Engineer: The target is a cysteine desulfurase from an unclassified Lactobacillus: MLKEVNTIKGDDKSYRVNKNIKRYSLTDVGFAKTKRGNFVMQRSLDPMDPYTAKKKLKIAIDGDLKLLDMSTTDASGLRAIDIFKNTGDKEAIEQYHFLINNLLDREILEIDE

The starting nanobody, numbered sequentially along its chain, is: QVKLQQSGGGLVQPGGSLRLSCAASESISGNYVVGWYRQAPGNQRELVATIDNLGYARYADSVKGRFTISRDNAKNTVYLQMNNLEPGDTAVYYCNLFFQGYDGDNRAYWGQGTQVTVSS

Predicted structure:
């Protein structure tokens, strides 16, 4: 659900859309614009071969660049999962942090403190 | 429909180097993962290296330290630099472009293949 602040299941940090966000930054990192004008992106969180990806990160930002939706899902992209549970999926967590840090560095997201 | 045109390859001696190129007919700046796969006769195709649109590269253990994948989005071209080649690297190499769709509607495109032969 698109909200002002969002946190994926199991994470201890929350995020919001960066106040300095630019629309071109979204397309530069691979967000696609929907017919409704929202920006969406999905990326694999596990093995290097994208054909066998079992865990994914989905991010959506509304057309006014104020609301954020984030989830980690199974291979279908429909069922939310907790990548931190069950001793944690080390590779998925590392990829999640790589992607989030990239979005923070590009001023797309910011940490909600 | 994206078309992928490969070039490079050929015959080299062990310890030699080759650079493979793969040119796309359309922009590859979107949410694509670019990959190189290889297939030797009688074997299944195996993944060699991938690089995503943010520049995160991953390698099969058998090629780490010897191969480097890169992409030039301005030229819509992907490269595989192969150094210190071994006879076990002999295979047909395929470039692959994989679009990561938001609703699971992924699209994939394959190059035509380029032979690499490492022999004395």
């Amino acid at each position: 659900m698109l909200k002002e602040v969002n946190t994926i299941k199991g994470d201890d940090k929350s995020y919001r859309v960066n106040k300095n966000i630019k629309r071109y930054s979204l397309t530069d990192v691979g967000f696609a614009k929907t017919k409704r004008g929202n920006f969406v992106m999905q990326r694999s969180l596990d093995p290097m071969d994208p054909y066998t990806a079992k865990k994914k990160l989905k991010i959506a930002i509304d057309g006014d660049l104020k609301l954020l939706d984030m989830s980690t899902t199974d291979a279908s992209g429909l069922r939310a999962i907790d990548i931190f549970k069950n001793t944690g999926d080390k590779e998925a967590i590392e990829q999640y942090h790589f992607l989030i840090n990239n979005l923070l560095d590009r001023e797309i997201l910011e940490i909600d403190e | 429909q994206v078309k992928l045109q490969q070039s490079g390859g050929g015959l080299v001696q062990p310890g030699g180097s080759l650079r493979l190129s793969c040119a796309a007919s359309e922009s590859i700046s979107g949410n694509y993962v670019v990959g190189w796969y290889r297939q030797a006769p009688g074997n299944q195709r195996e993944l060699v290296a991938t690089i995503d649109n943010l520049g995160y590269a991953r390698y099969a253990d058998s090629v780490k330290g010897r191969f480097t994948i890169s992409r030039d989005n301005a030229k819509n071209t992907v490269y595989l630099q192969m150094n210190n080649l071994e006879p076990g690297d002999t295979a047909v190499y395929y470039c692959n472009l994989f679009f990561q769709g938001y609703d699971g509607d992924n699209r994939a495109y394959w190059g035509q293949g380029t032979q690499v032969t490492v022999s004395s």

Analyst: Every structure and effect here comes from computation, and none is confirmed by experiment.

Engineer: Binder N31, in CDR1, rests against target G30 and hydrogen-bonds to R43 and the Q42 backbone. Is binding preserved, improved or reduced following N31T?

Analyst: Greatly reduced, in the prediction. Threonine has no lasting target contact, and the pose shifts: binder Y32 picks up target S44, while binder L47 leaves target M48 and D49. The asparagine amide probably helps anchor the loop.

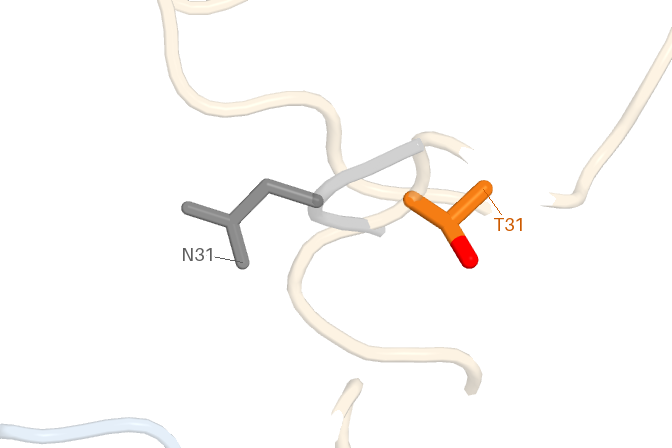
N31T, with the old binder laid onto the new pose and no target residue near enough to draw; close-ups show old side chains gray, new ones orange and target residues blue. In every panel, a dashed line is a polar contact in that particular model; a bond that most other predictions lack is treated as absent in the text.

Engineer: Can you tell me whether N31D, at that same site beside target Q42 and R43, improves or worsens binding?

Analyst: It worsens predicted binding sharply, and no reliable pose emerges. Aspartate has asparagine's shape but cannot donate a hydrogen bond, which the target backbone may require.

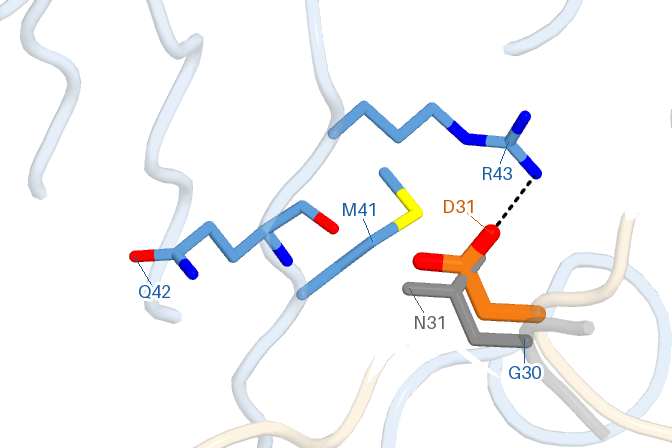
N31D with target G30, M41, Q42 and R43.

Engineer: Binder Y56, in CDR2, lies against target Q95 and F98. If Y56K were the only difference, would binding remain the same?

Analyst: No, it is predicted to fall steeply. Lysine keeps target F98 but loses Q95, and binder N31 loses its bond to the target Q42 backbone. A positive charge may suit this partly hydrophobic helix face poorly.

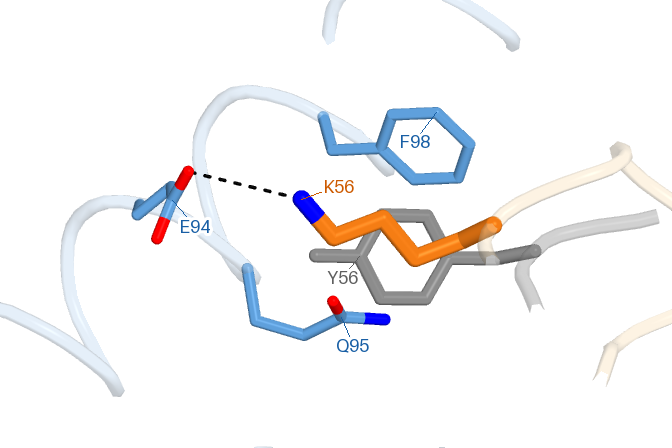
Y56K with target E94, Q95 and F98.

Engineer: Back at binder N31, with its bonds to target Q42 and R43, does N31S render the binder less effective?

Analyst: Yes, far less effective, as modelled, with no trustworthy pose. Serine is polar, but probably too short to bridge the same partners.

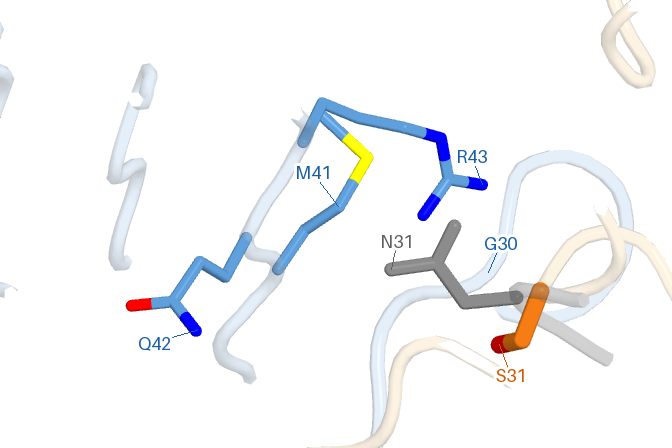
N31S with target G30, M41, Q42 and R43.

Engineer: Binder A57, in CDR2, has no consistent target contact. Would you expect A57T to destabilise the complex?

Analyst: No, the complex is likely stabilised, and this mutant becomes the template for what follows. Threonine makes no lasting contact either, and some packing against target D49, P50 and Y51 disappears, so the contacts don't explain the gain.

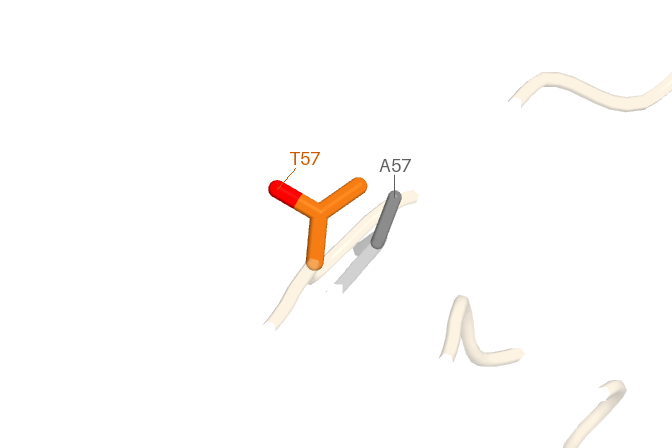
A57T, with no target residue near enough to draw.

Engineer: In this template, binder Y56 touches target P47, Q95 and F98 and hydrogen-bonds to E94. Is binding preserved, improved or reduced following Y56R?

Analyst: Predicted binding is much reduced. Arginine keeps the packing partners and hydrogen-bonds to target Q95 instead of E94. As with lysine, the charge may be the trouble.

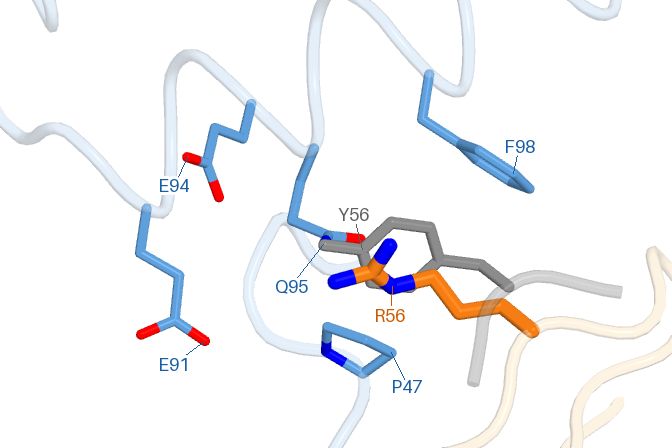
Y56R with target P47, E91, E94, Q95 and F98.

Engineer: Binder Y102, in CDR3, sits against target strand residues A32, T34 and V40. Does Y102S improve or worsen binding?

Analyst: Neither; it looks neutral in the prediction, and the template stays. Serine retains only target V40, which suggests the ring's wider packing is dispensable.

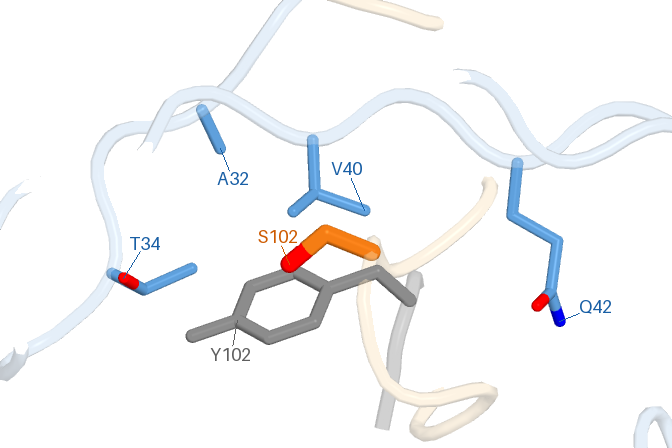
Y102S with target A32, T34, V40 and Q42.

Engineer: Binder N31 still contacts target G30, Q42 and R43. If N31D were the only difference from the A57T template, would binding remain the same?

Analyst: No, a large decrease is predicted. This time there is a pose, in which aspartate touches target G30 and forms a salt bridge with R43, but the bond to the Q42 backbone is gone. The charge pairing apparently cannot replace the amide's donor.

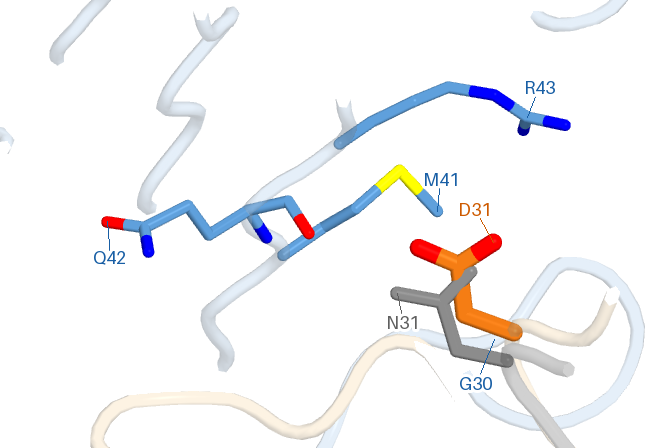
N31D with target G30, M41, Q42 and R43.

Engineer: The binder's own F98, in CDR3, lies against target P50 and Y51. Does F98P make the binder less effective?

Analyst: Yes, much less effective by prediction, and the binder finds no dependable pose. Proline removes the aromatic ring and constrains the backbone; either could be responsible.

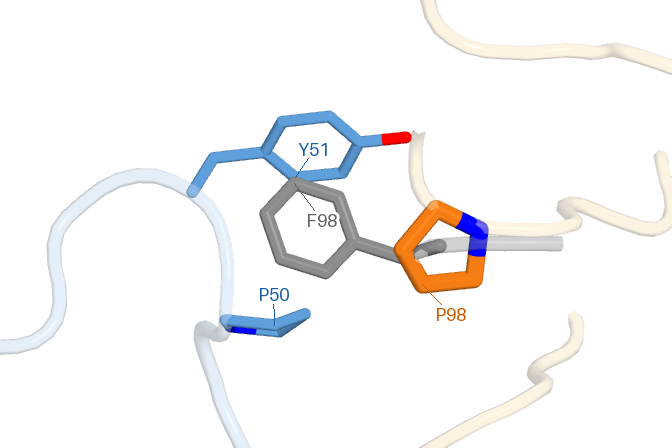
F98P, laid onto the earlier design's pose, with target P50 and Y51.

Engineer: Binder D52, in CDR2, forms a salt bridge with target R43. Would you expect D52N to destabilise the complex?

Analyst: Yes, it is likely destabilised severely, with no convincing pose. Asparagine keeps the size and removes the charge, so the pairing with target R43 seems central.

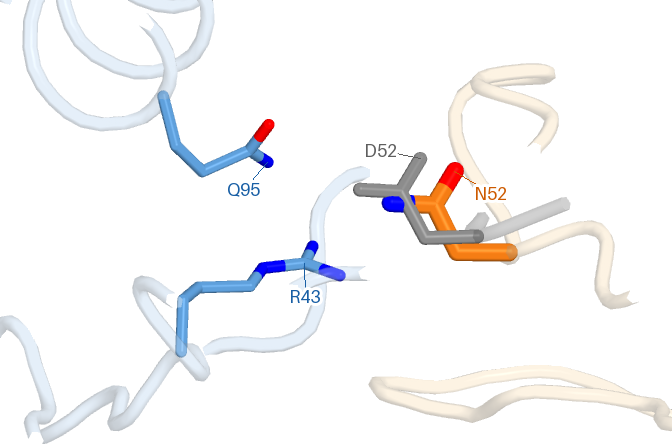
D52N with target R43 and Q95.

Engineer: Returning to binder Y102, against target A32, T34 and V40, is binding preserved, improved or reduced following Y102F?

Analyst: Reduced, according to the prediction. The ring keeps target V40 but trades A32 and T34 for M41, Q42 and K58. Since serine is tolerated, this site may prefer a hydroxyl to a purely hydrophobic group, though the contacts don't establish that.

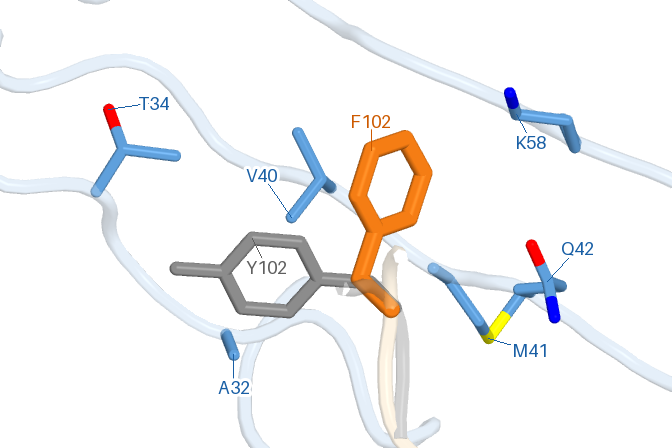
Y102F with target A32, T34, V40, M41, Q42 and K58.

Engineer: Binder N96, in CDR3, touches and hydrogen-bonds to target Y51. Can you tell me whether N96D improves or worsens binding?

Analyst: It improves predicted binding, so the template now carries A57T and N96D. Aspartate keeps the same contacts, and its carboxylate may accept the tyrosine's hydrogen bond more strongly. Binder V33 also regains target P50, and binder Y37 engages target D49 and Y51.

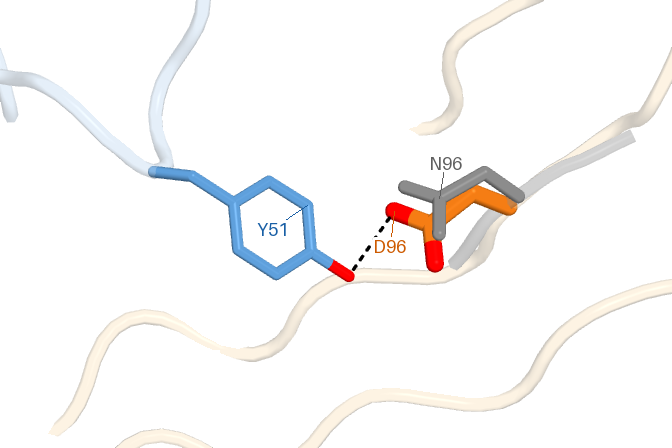
N96D with target Y51.

Engineer: Binder D105, also in CDR3, has no regular contact with the target. With D105N as the only difference, would binding remain the same?

Analyst: Yes, about the same is predicted, and the mutation is not kept. Asparagine stays clear of the target too, so this charge probably matters little. Binder Y37 loses target D49 and Y51 without evident cost.

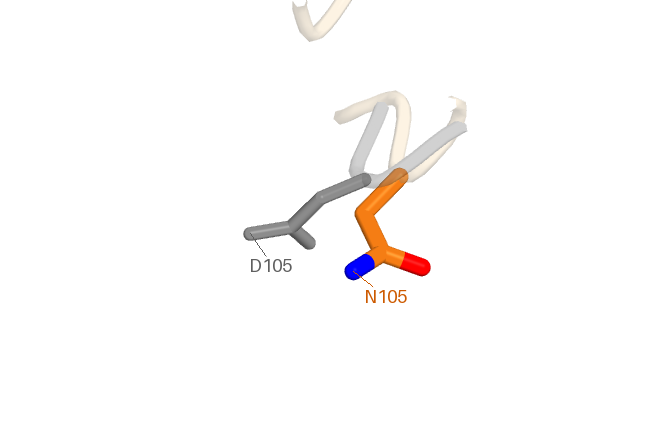
D105N, with no target residue near enough to draw.

Engineer: Binder Y56 now rests on target Q95 and F98. Does Y56R render this template less effective?

Analyst: Yes, far less effective in the model. Arginine touches target F98 and hydrogen-bonds to Q95, while binder N31 loses target M41. The repeated loss suggests that the site disfavors positive charge, despite target E91 and E94 nearby.

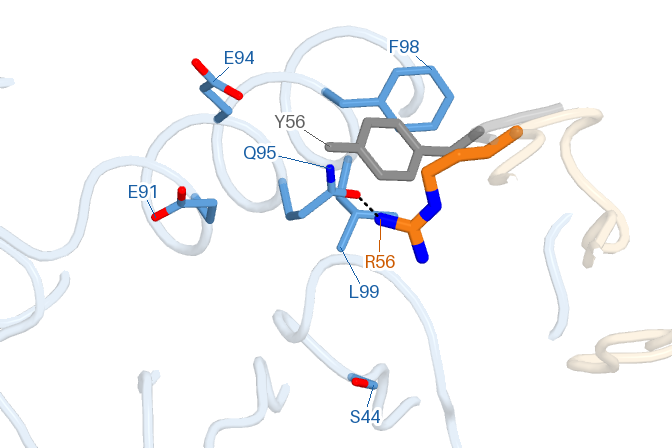
Y56R with target S44, E91, E94, Q95, F98 and L99.

Engineer: Would you expect F98Y, where the binder's ring meets target P50 and Y51, to destabilise the complex?

Analyst: No, stability likely stays the same, and the template keeps phenylalanine. Tyrosine covers the same target residues, suggesting that an aromatic ring serves with or without a hydroxyl.

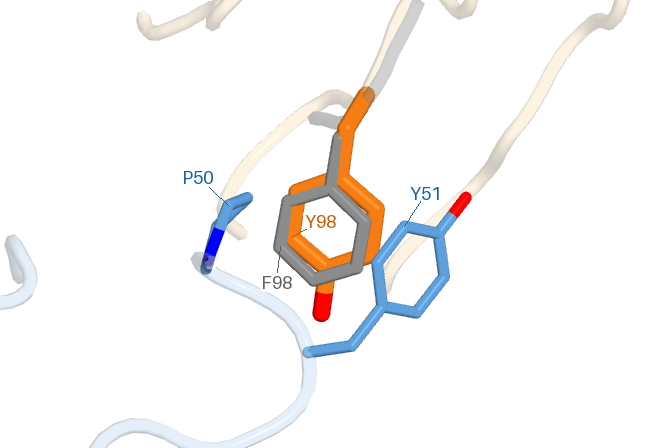
F98Y with target P50 and Y51.

Engineer: At binder Y56 again, against target Q95 and F98, is binding preserved, improved or reduced following Y56D?

Analyst: Predicted binding is reduced, though less drastically than with lysine or arginine. Aspartate touches only target F98. Its charge may be repelled by target E91 and E94, so neither sign of charge seems welcome.

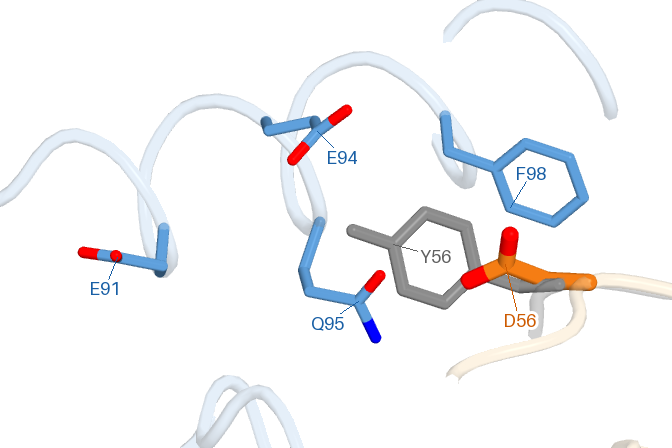
Y56D with target E91, E94, Q95 and F98.

Engineer: Binder Y59, in CDR2, only grazes target M48. Does Y59F improve or worsen binding?

Analyst: Neither; the prediction is about level, so the template is unchanged. Phenylalanine brushes target M48 just as lightly, and the hydroxyl appears to contribute little.

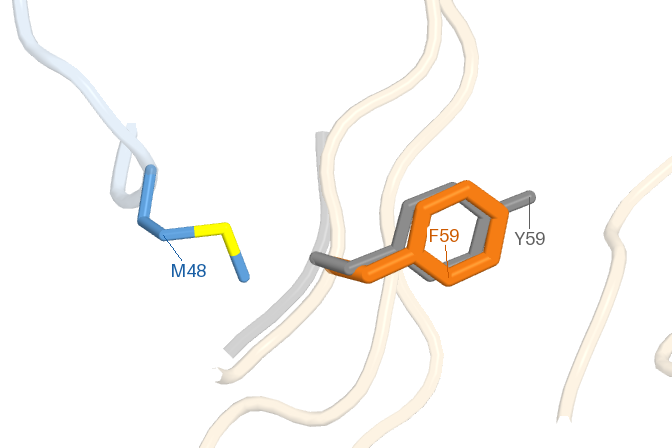
Y59F with target M48.

Engineer: Binder R58, in CDR2, hydrogen-bonds to the backbone of target D46 and P47, leans on P47 and forms a salt bridge with E91. If R58G were the only difference, would binding remain the same?

Analyst: No, it is predicted to increase, and R58G joins the template. Glycine scarcely reaches target P47 and M48, but its neighbors engage: binder T50 hydrogen-bonds to the target P47 backbone, binder Y56 touches P47, and binder L47 meets target P50. Binder Y37 loses its contacts. Removing the bulky arginine may let this target loop settle against the binder.

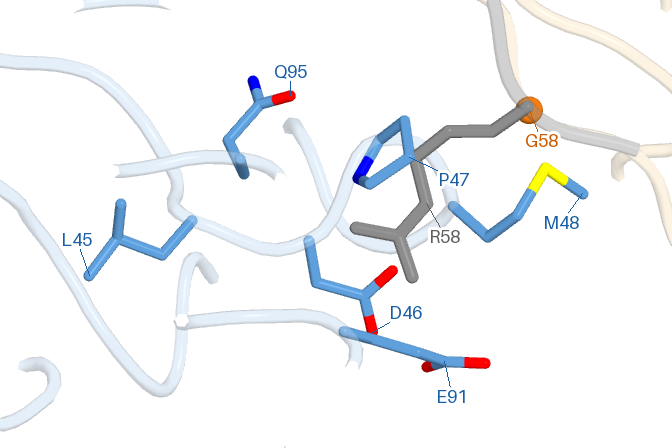
R58G with target L45, D46, P47, M48, E91 and Q95.

Engineer: Binder Y56 now lies against target P47, Q95 and F98. Does Y56Q make the binder less effective?

Analyst: No, it is predicted to be about equally effective, and tyrosine stays. Glutamine touches only target F98, as lysine and aspartate do, yet without their penalty. That points to charge as their problem more than loss of the ring, although the templates differ.

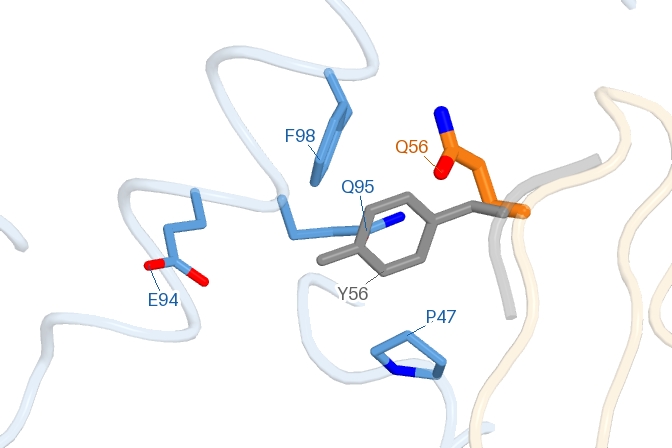
Y56Q with target P47, E94, Q95 and F98.

Engineer: Which design comes out best overall?

Analyst: The one carrying A57T, R58G and N96D. Its modelled interface is confident, and its predicted binding is far better than the starting nanobody's: QVKLQQSGGGLVQPGGSLRLSCAASESISGNYVVGWYRQAPGNQRELVATIDNLGYTGYADSVKGRFTISRDNAKNTVYLQMNNLEPGDTAVYYCDLFFQGYDGDNRAYWGQGTQVTVSS

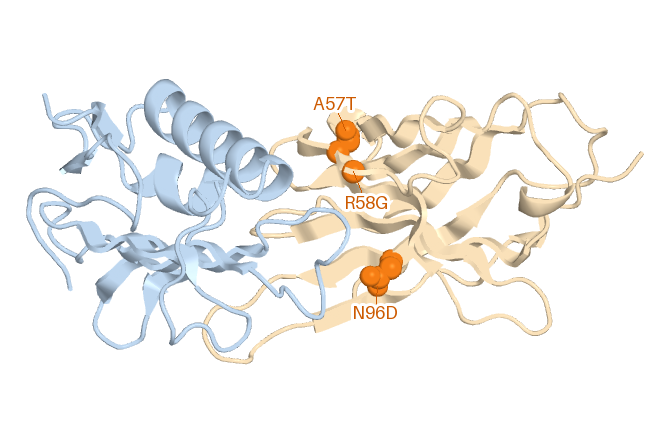
The whole final complex, with the target pale blue, the binder pale orange and side chains that differ from the start as orange spheres.

Engineer: What does this target want from a binder?

Analyst: The predictions favor precise polar partners around target Q42 and R43: asparagine at binder position 31 and a negatively charged aspartate at 52. Binder N53 also bonds to target R43, and binder L54 meets target V29, F98 and N102, though neither is varied here.

At target P50 and Y51, they favor an aromatic ring at binder 98 and aspartate at 96. Near target P47, glycine at binder 58 fares better than arginine, and threonine at 57 helps for reasons that remain unclear. Binder 56, facing the target helix, does best with an uncharged residue, tyrosine or, alongside G58, glutamine. Binder 59 and 105 tolerate the conservative changes tried, and 102 accepts tyrosine or serine.

The predictions argue against threonine, serine or aspartate at binder 31, neutralising 52, any charge at 56 (especially positive), proline at 98 and phenylalanine at 102.